Interviewer: The target is a cupin type-2 domain-containing protein from Halobacteria.

Target sequence: MFDRYADLDLDPDDDEVQTAELVVTDDVLVKAFALGPGAELSPHEHGDSTNVFHVLDGDVTVIQDGSEEVVSAPGVVLHERGVVHGARNETDETVSFTASLCPLP

Starting minibinder sequence: GLDAAEAAILAARRVIMDFLDPRLVRQELRRDEQGRPVLVARYRAREINGRPVVVDIRLRPAGPGRRAFLADLTTRDEAGRARFKQVEVPPLRR

Co-folded model of the target and the binder:
């Protein structure tokens, strides 16, 4: 009941991104992301919202304003407001993270 | 709480959060052929893989007395090919 992540059954194919809403309130959005091998969450921005990745499983290539860094689980990445960000799975296993946005975009 | 129009607008914004860099083109409250209220919204956005799309959302109450919405999405790519999806949007928790 309290743990919204435990009920997820995300199982992406190669090059596939699957998502699910974990939390939606009037000020916070938390989404789960699972990336299959080779998949990419294309670089994008959220304007006035802060976005925090929590890397939960695997090694995620995090993209931030044209730079890249591999973040191994467990990891936390801050994307400040206006920062262009994304993620890529350069491994042969599924990787996963959550994105928490505040305020709600 | 929110009135029905405001709740529908927020529900459409939640639906479009599955896309990247969304930009509202237009939205309006309409009625269908049976006189039932429908929120119609069009967004320009990008799919997760970055490809540009136009997303049309038709959004209505999920049923009598229900606070959830039912959203019909039509996503059109640059070649004009369309994909259709229906999503139930639960009410926000208070």
């Amino acid at each position: 009941m309290f743990d919204r992540y435990a009920d997820l059954d995300l199982d992406p194919d190669d090059d596939e991104v699957q998502t699910a809403e974990l939390v939606v309130t009037d000020d916070v959005l938390v989404k789960a992301f699972a990336l299959g091998p080779g998949a990419e969450l294309s670089p994008h921005e959220h304007g006035d919202s802060t976005n925090v990745f929590h890397v939960l499983d695997g090694d995620v290539t995090v993209i931030q304003d044209g730079s890249e860094e591999v973040v191994s689980a467990p990891g936390v990445v801050l994307h400040e407001r206006g920062v262009v960000h994304g993620a890529r799975n350069e491994t042969d296993e599924t990787v996963s993270f959550t994105a928490s946005l505040c305020p709600l975009p | 709480g929110l009135d029905a129009a405001e709740a529908a607008i927020l529900a459409a914004r939640r639906v479009i959060m599955d896309f990247l860099d969304p930009r509202l083109v237009r939205q309006e409250l309409r009625r269908d052929e049976q006189g039932r209220p429908v929120l119609v919204a069009r967004y320009r956005a990008r799919e997760i893989n970055g490809r540009p799309v136009v997303v049309d959302i038709r959004l209505r109450p999920a049923g009598p007395g229900r606070r959830a919405f039912l959203a019909d999405l039509t996503t059109r790519d640059e070649a004009g090919r369309a994909r259709f999806k229906q999503v139930e949007v639960p009410p926000l928790r208070r």

Designer: None of these binders has been made or assayed; all structures and binding effects are predictions.

Interviewer: What does the first candidate, I48H in a binder loop, do?

Designer: Predicted affinity is higher. Like isoleucine, histidine rests against target V17 and L41 and keeps a main-chain hydrogen bond with target S42. Elsewhere, binder D18 gains a hydrogen bond to target T19. The local contacts are unchanged, so they don't explain the gain. I48H joins the parent sequence, the best design so far, on which each new swap is made.

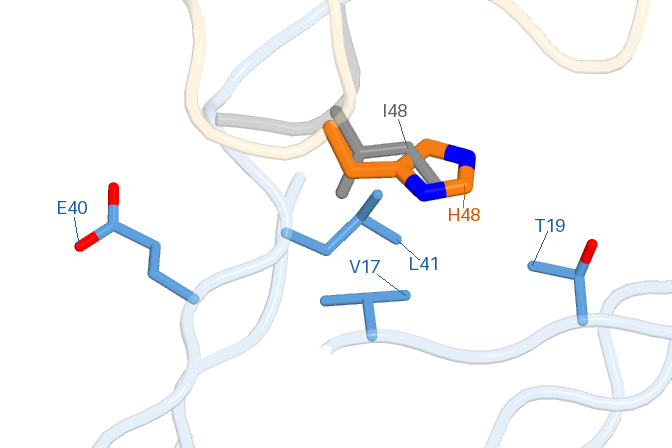
I48H beside target V17, T19, E40 and L41, with the old side chain gray, the new one orange and target residues blue. Here and below, any dashes link polar atoms that lie close in one sampled model; a bond that most other predictions lack is treated as absent in the text.

Interviewer: What about D18E, in the binder's first helix?

Designer: Predicted binding is about the same. Glutamate is a carbon longer than aspartate but keeps the hydrogen bond to target T19 and the salt bridge with target K31. The site appears to accept a carboxylate at either reach. The parent sequence keeps D18.

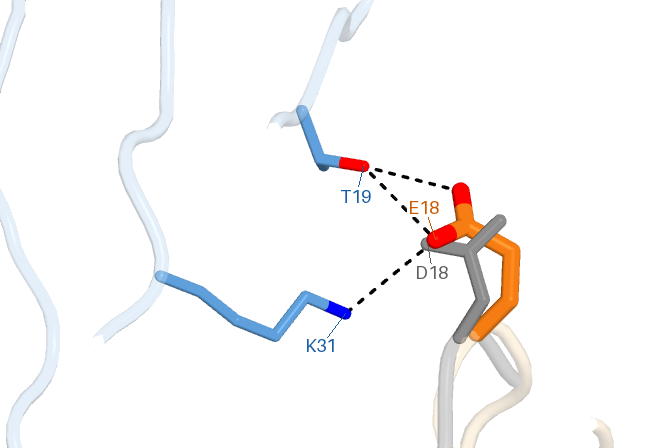
D18E with target T19 and K31.

Interviewer: How does R94H, at the binder's tail end, fare?

Designer: The predicted effect is neutral, and the swap is not kept. Arginine forms a salt bridge with target D26, while histidine makes no lasting contact. That ion pair seems to contribute little, perhaps because a chain end tends to be mobile and exposed to water.

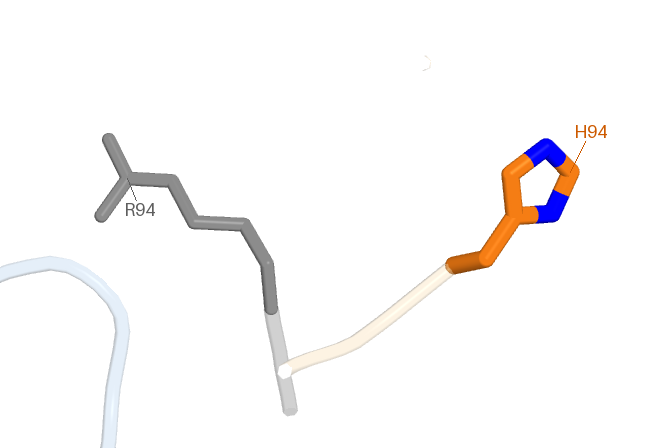
R94H, with the old binder laid onto the new pose and no target residue close enough to draw.

Interviewer: And L20Y, in the loop after the first helix?

Designer: Predicted binding is much weaker. Leucine nestles against target L41, S42 and H44. With tyrosine, the binder cannot be placed reliably on the target, so there are no new contacts to interpret. The ring and its hydroxyl may be too bulky for this spot. L20 stays.

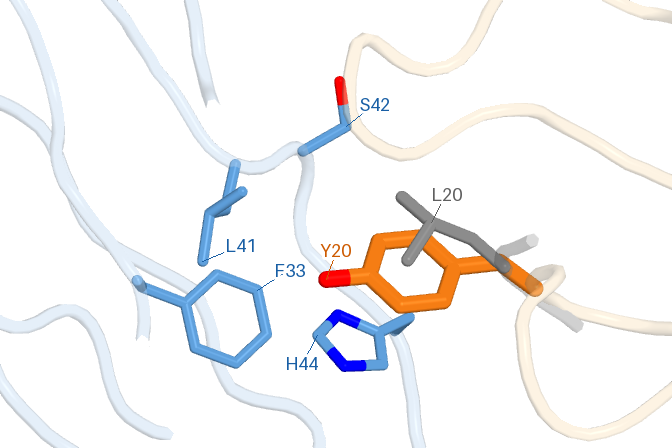
L20Y with target F33, L41, S42 and H44.

Interviewer: What happens next door, with D21T?

Designer: This candidate underperforms in silico and is set aside. Binder D21 lies against target H44 and hydrogen-bonds to the backbone of target E45, whereas threonine only grazes them. A carboxylate is a good partner for a backbone NH, and the shorter, branched threonine probably cannot reproduce that geometry.

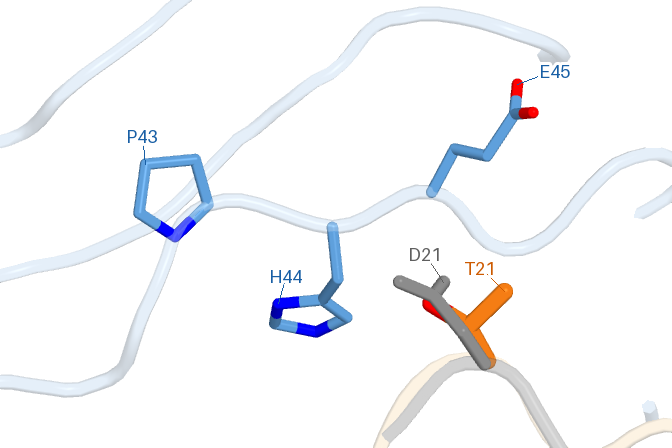
D21T with target P43, H44 and E45.

Interviewer: Back on the helix, what does D18S give?

Designer: Lower predicted affinity. Serine hydrogen-bonds to target E21, and a backbone hydrogen bond links it to target K31, but the salt bridge and the bond to target T19 are gone. Binder H48 picks up contact with T19, while binder R14 leaves target V24. Neutral hydrogen bonds apparently don't replace the charge pair, so D18 remains.

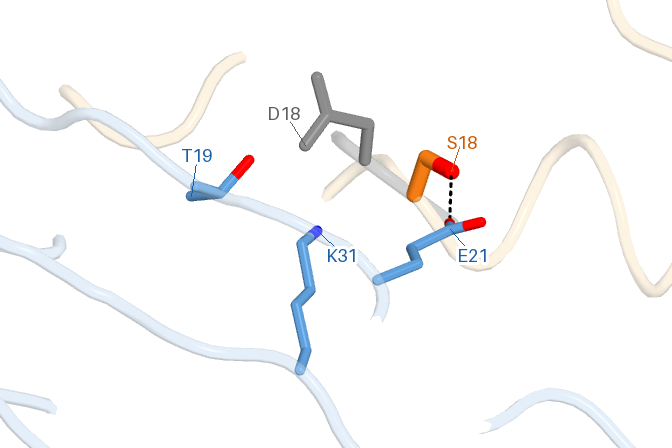
D18S with target T19, E21 and K31.

Interviewer: And threonine there, D18T?

Designer: The predicted effect is strongly negative. Aspartate's side-chain bonds give way to just a backbone hydrogen bond with target K31. Binder R14 gains contacts with target D26, and binder H48 with target T19, but binder M17 loses target L29. Beyond the missing charge, threonine lacks serine's bond to target E21, which may be part of why it falls further. The swap is dropped.

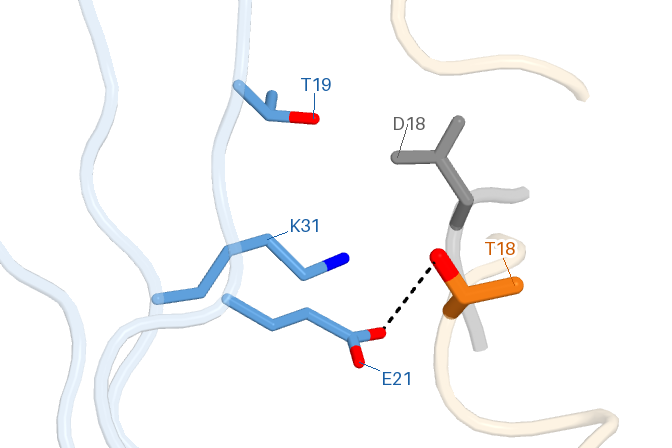
D18T with target T19, E21 and K31.

Interviewer: How does L20F compare with the parent sequence?

Designer: It underperforms in silico. Phenylalanine still touches target L41 and H44 but gives up leucine's contact with target S42. New backbone hydrogen bonds from binder H48 and G50 to S42 don't make up the difference. A flat ring seems to fit less well than leucine even without tyrosine's hydroxyl, and leucine is retained.

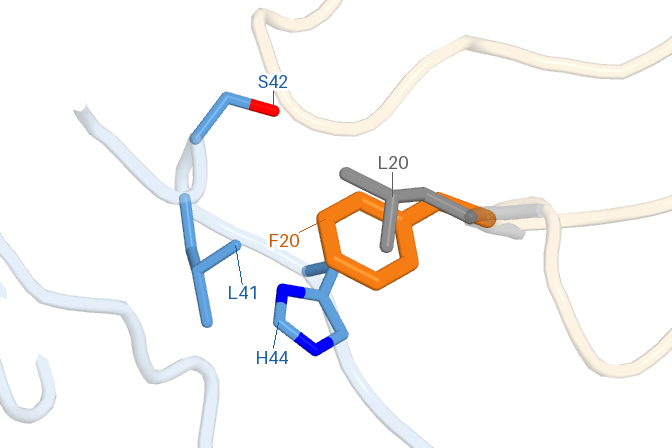
L20F with target L41, S42 and H44.

Interviewer: R46D reverses a charge on the binder's second strand. What follows?

Designer: Predicted binding is weaker, so R46 stays. In the parent sequence, arginine hydrogen-bonds to target S42 and the backbone of target P43. Aspartate holds no stable contact, probably because it is short and cannot donate to a backbone carbonyl. Binder H48, N49 and G50 gain backbone hydrogen bonds to S42, while binder M17 loses target L29.

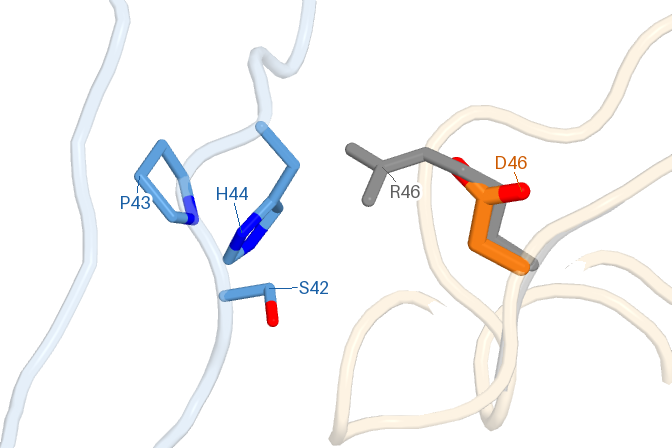
R46D with target S42, P43 and H44.

Interviewer: What does the loop swap D21L do?

Designer: Predicted affinity is far lower. Leucine keeps the contact with target H44, but its side chain cannot hydrogen-bond to the backbone of target E45. Binder R46 also loses its bonds to target S42 and P43. That wider loss may explain why leucine costs more than threonine here. The parent sequence keeps D21.

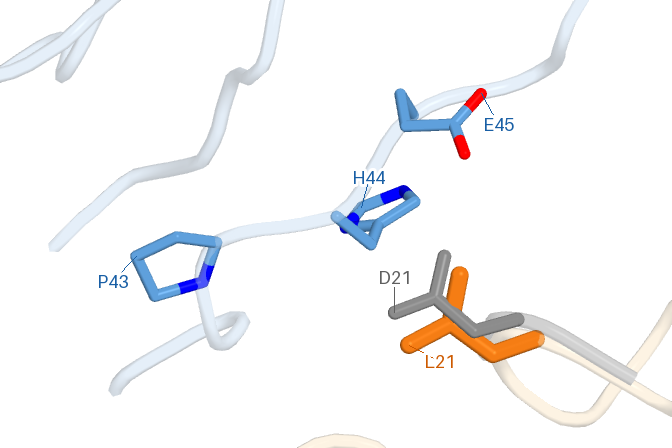
D21L with target P43, H44 and E45.

Interviewer: What about L20I, an isomer of the same side chain?

Designer: The predicted effect is negative, and the swap is discarded. Isoleucine touches target S42 and H44 but no longer L41, and neighboring binder D21 loses its hold on target H44 and E45. Since the size is unchanged, the position of the branch seems to matter, both for this residue's fit and for its neighbor's.

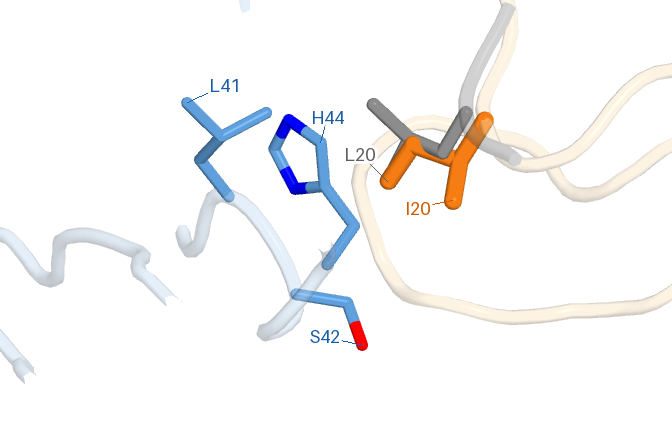
L20I with target L41, S42 and H44.

Interviewer: How does the D18V candidate come out?

Designer: With weaker predicted binding. Valine only brushes target E21 and K31, with no polar group to replace aspartate's bonds. Binder R14 gains contacts with target T25, D26 and L104, while binder M17 loses target P105. Valine is branched like threonine yet costs less, so branching alone cannot explain the threonine result. The shared deficit with serine and threonine is the missing carboxylate, and D18 stays.

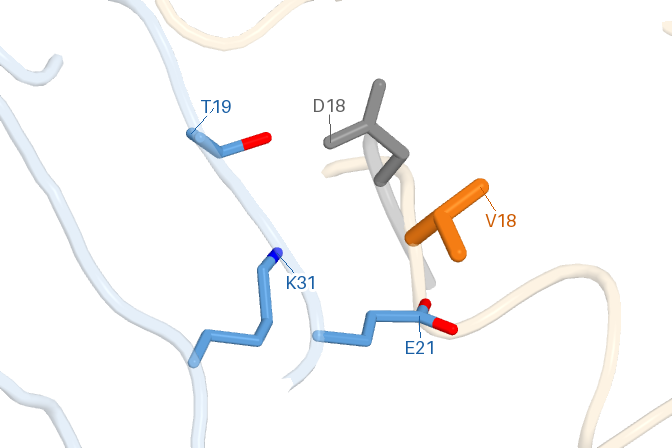
D18V with target T19, E21 and K31.

Interviewer: And T74I, on the binder's fourth strand?

Designer: Predicted affinity is essentially unchanged. Neither threonine nor isoleucine has a persistent contact with the target, so the added hydrophobic surface presumably has no partner there. It is not carried forward.

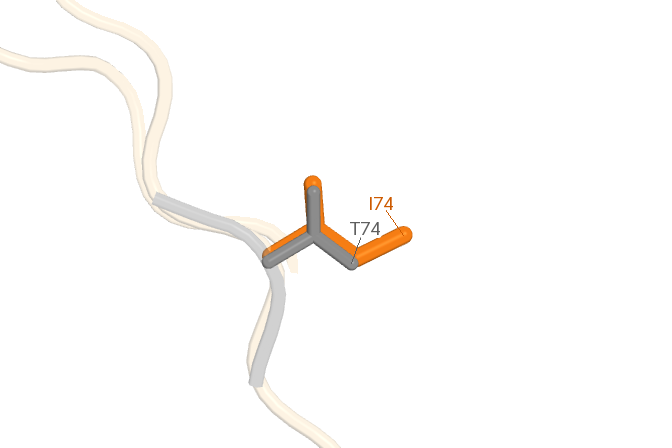
T74I, with no target residue close enough to draw.

Interviewer: What does R81N do on the fifth strand?

Designer: It performs about level with the parent sequence in silico. Neither residue engages the target, and the positive charge here appears dispensable for predicted binding. The parent sequence stays as it is.

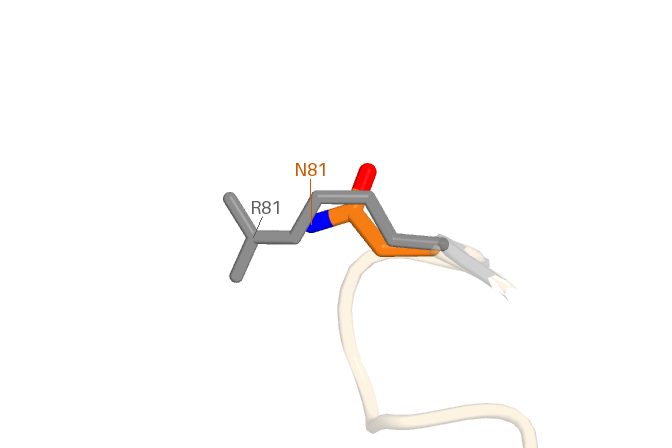
R81N, with no target residue near enough to show.

Interviewer: What about L10F, in the first helix?

Designer: It outperforms the parent sequence in silico. Leucine has no consistent target contact, whereas phenylalanine reaches target V24 and L104. The larger ring plausibly covers hydrophobic surface that leucine leaves open. Binder R93 also comes to rest against target R4, and binder M17 loses target L29. The parent sequence now carries L10F/I48H.

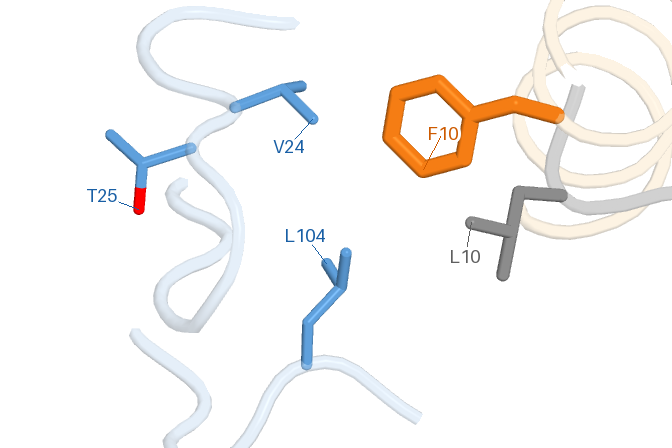
L10F with target V24, T25 and L104.

Interviewer: How does R93M, in the binder's tail, fare?

Designer: Predicted affinity is lower. Arginine lies against target R4 despite their like charges. Methionine removes that repulsion, touches target R4 and V23, and makes a main-chain hydrogen bond with target V24, while binder M17 regains target L29. However, binder F10 loses its contact with V24. The tail's new arrangement may come at the ring's expense, outweighing the local gains. R93 is kept.

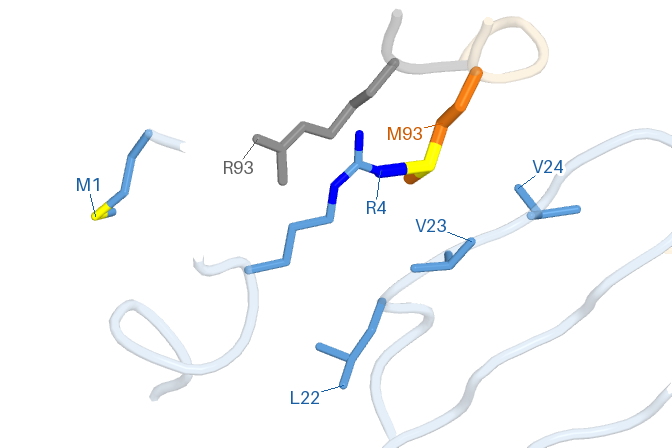
R93M with target M1, R4, L22, V23 and V24.

Interviewer: And N49P, in the loop beside binder H48?

Designer: Predicted binding is far weaker, and the swap is rejected. Asparagine only skims target E40 and S42, yet with proline no dependable bound arrangement emerges. The lost contacts seem too slight to explain that. Proline restricts the backbone and removes its NH, so it may distort the loop that holds binder H48 against target S42.

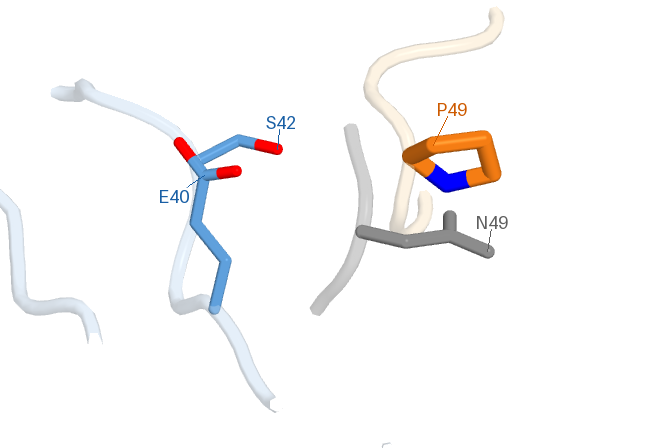
N49P with target E40 and S42.

Interviewer: Which design is best overall?

Designer: L10F/I48H, with much stronger predicted binding than the starting design and a confidently modelled interface.

Final sequence: GLDAAEAAIFAARRVIMDFLDPRLVRQELRRDEQGRPVLVARYRAREHNGRPVVVDIRLRPAGPGRRAFLADLTTRDEAGRARFKQVEVPPLRR

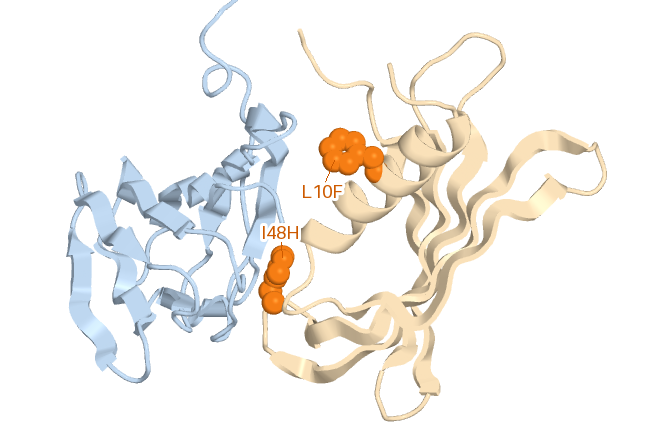
The whole final complex, with the target pale blue, the binder pale orange and the side chains of L10F/I48H as orange spheres.

Interviewer: What does this target want from a binder?

Designer: On the binder's first helix, the predictions favor phenylalanine at 10, against target V24 and L104, and either aspartate or glutamate at 18, for target T19 and K31. In the following loop, they favor leucine at 20, against target L41, S42 and H44, and aspartate at 21, for the backbone of target E45. Arginine at 46 supplies hydrogen bonds to target S42 and P43, and histidine is preferred to isoleucine at 48, beside target V17 and L41.

Binder R13, R14, M17 and L92 also sit in the final interface, meeting target P105, E21, L104 and V24 respectively, though no swap tests them.

The predictions argue against serine, threonine or valine at 18, aromatic rings or isoleucine at 20, threonine or leucine at 21, aspartate at 46, proline at 49 and methionine at 93. The swaps at 74, 81 and 94 make little predicted difference.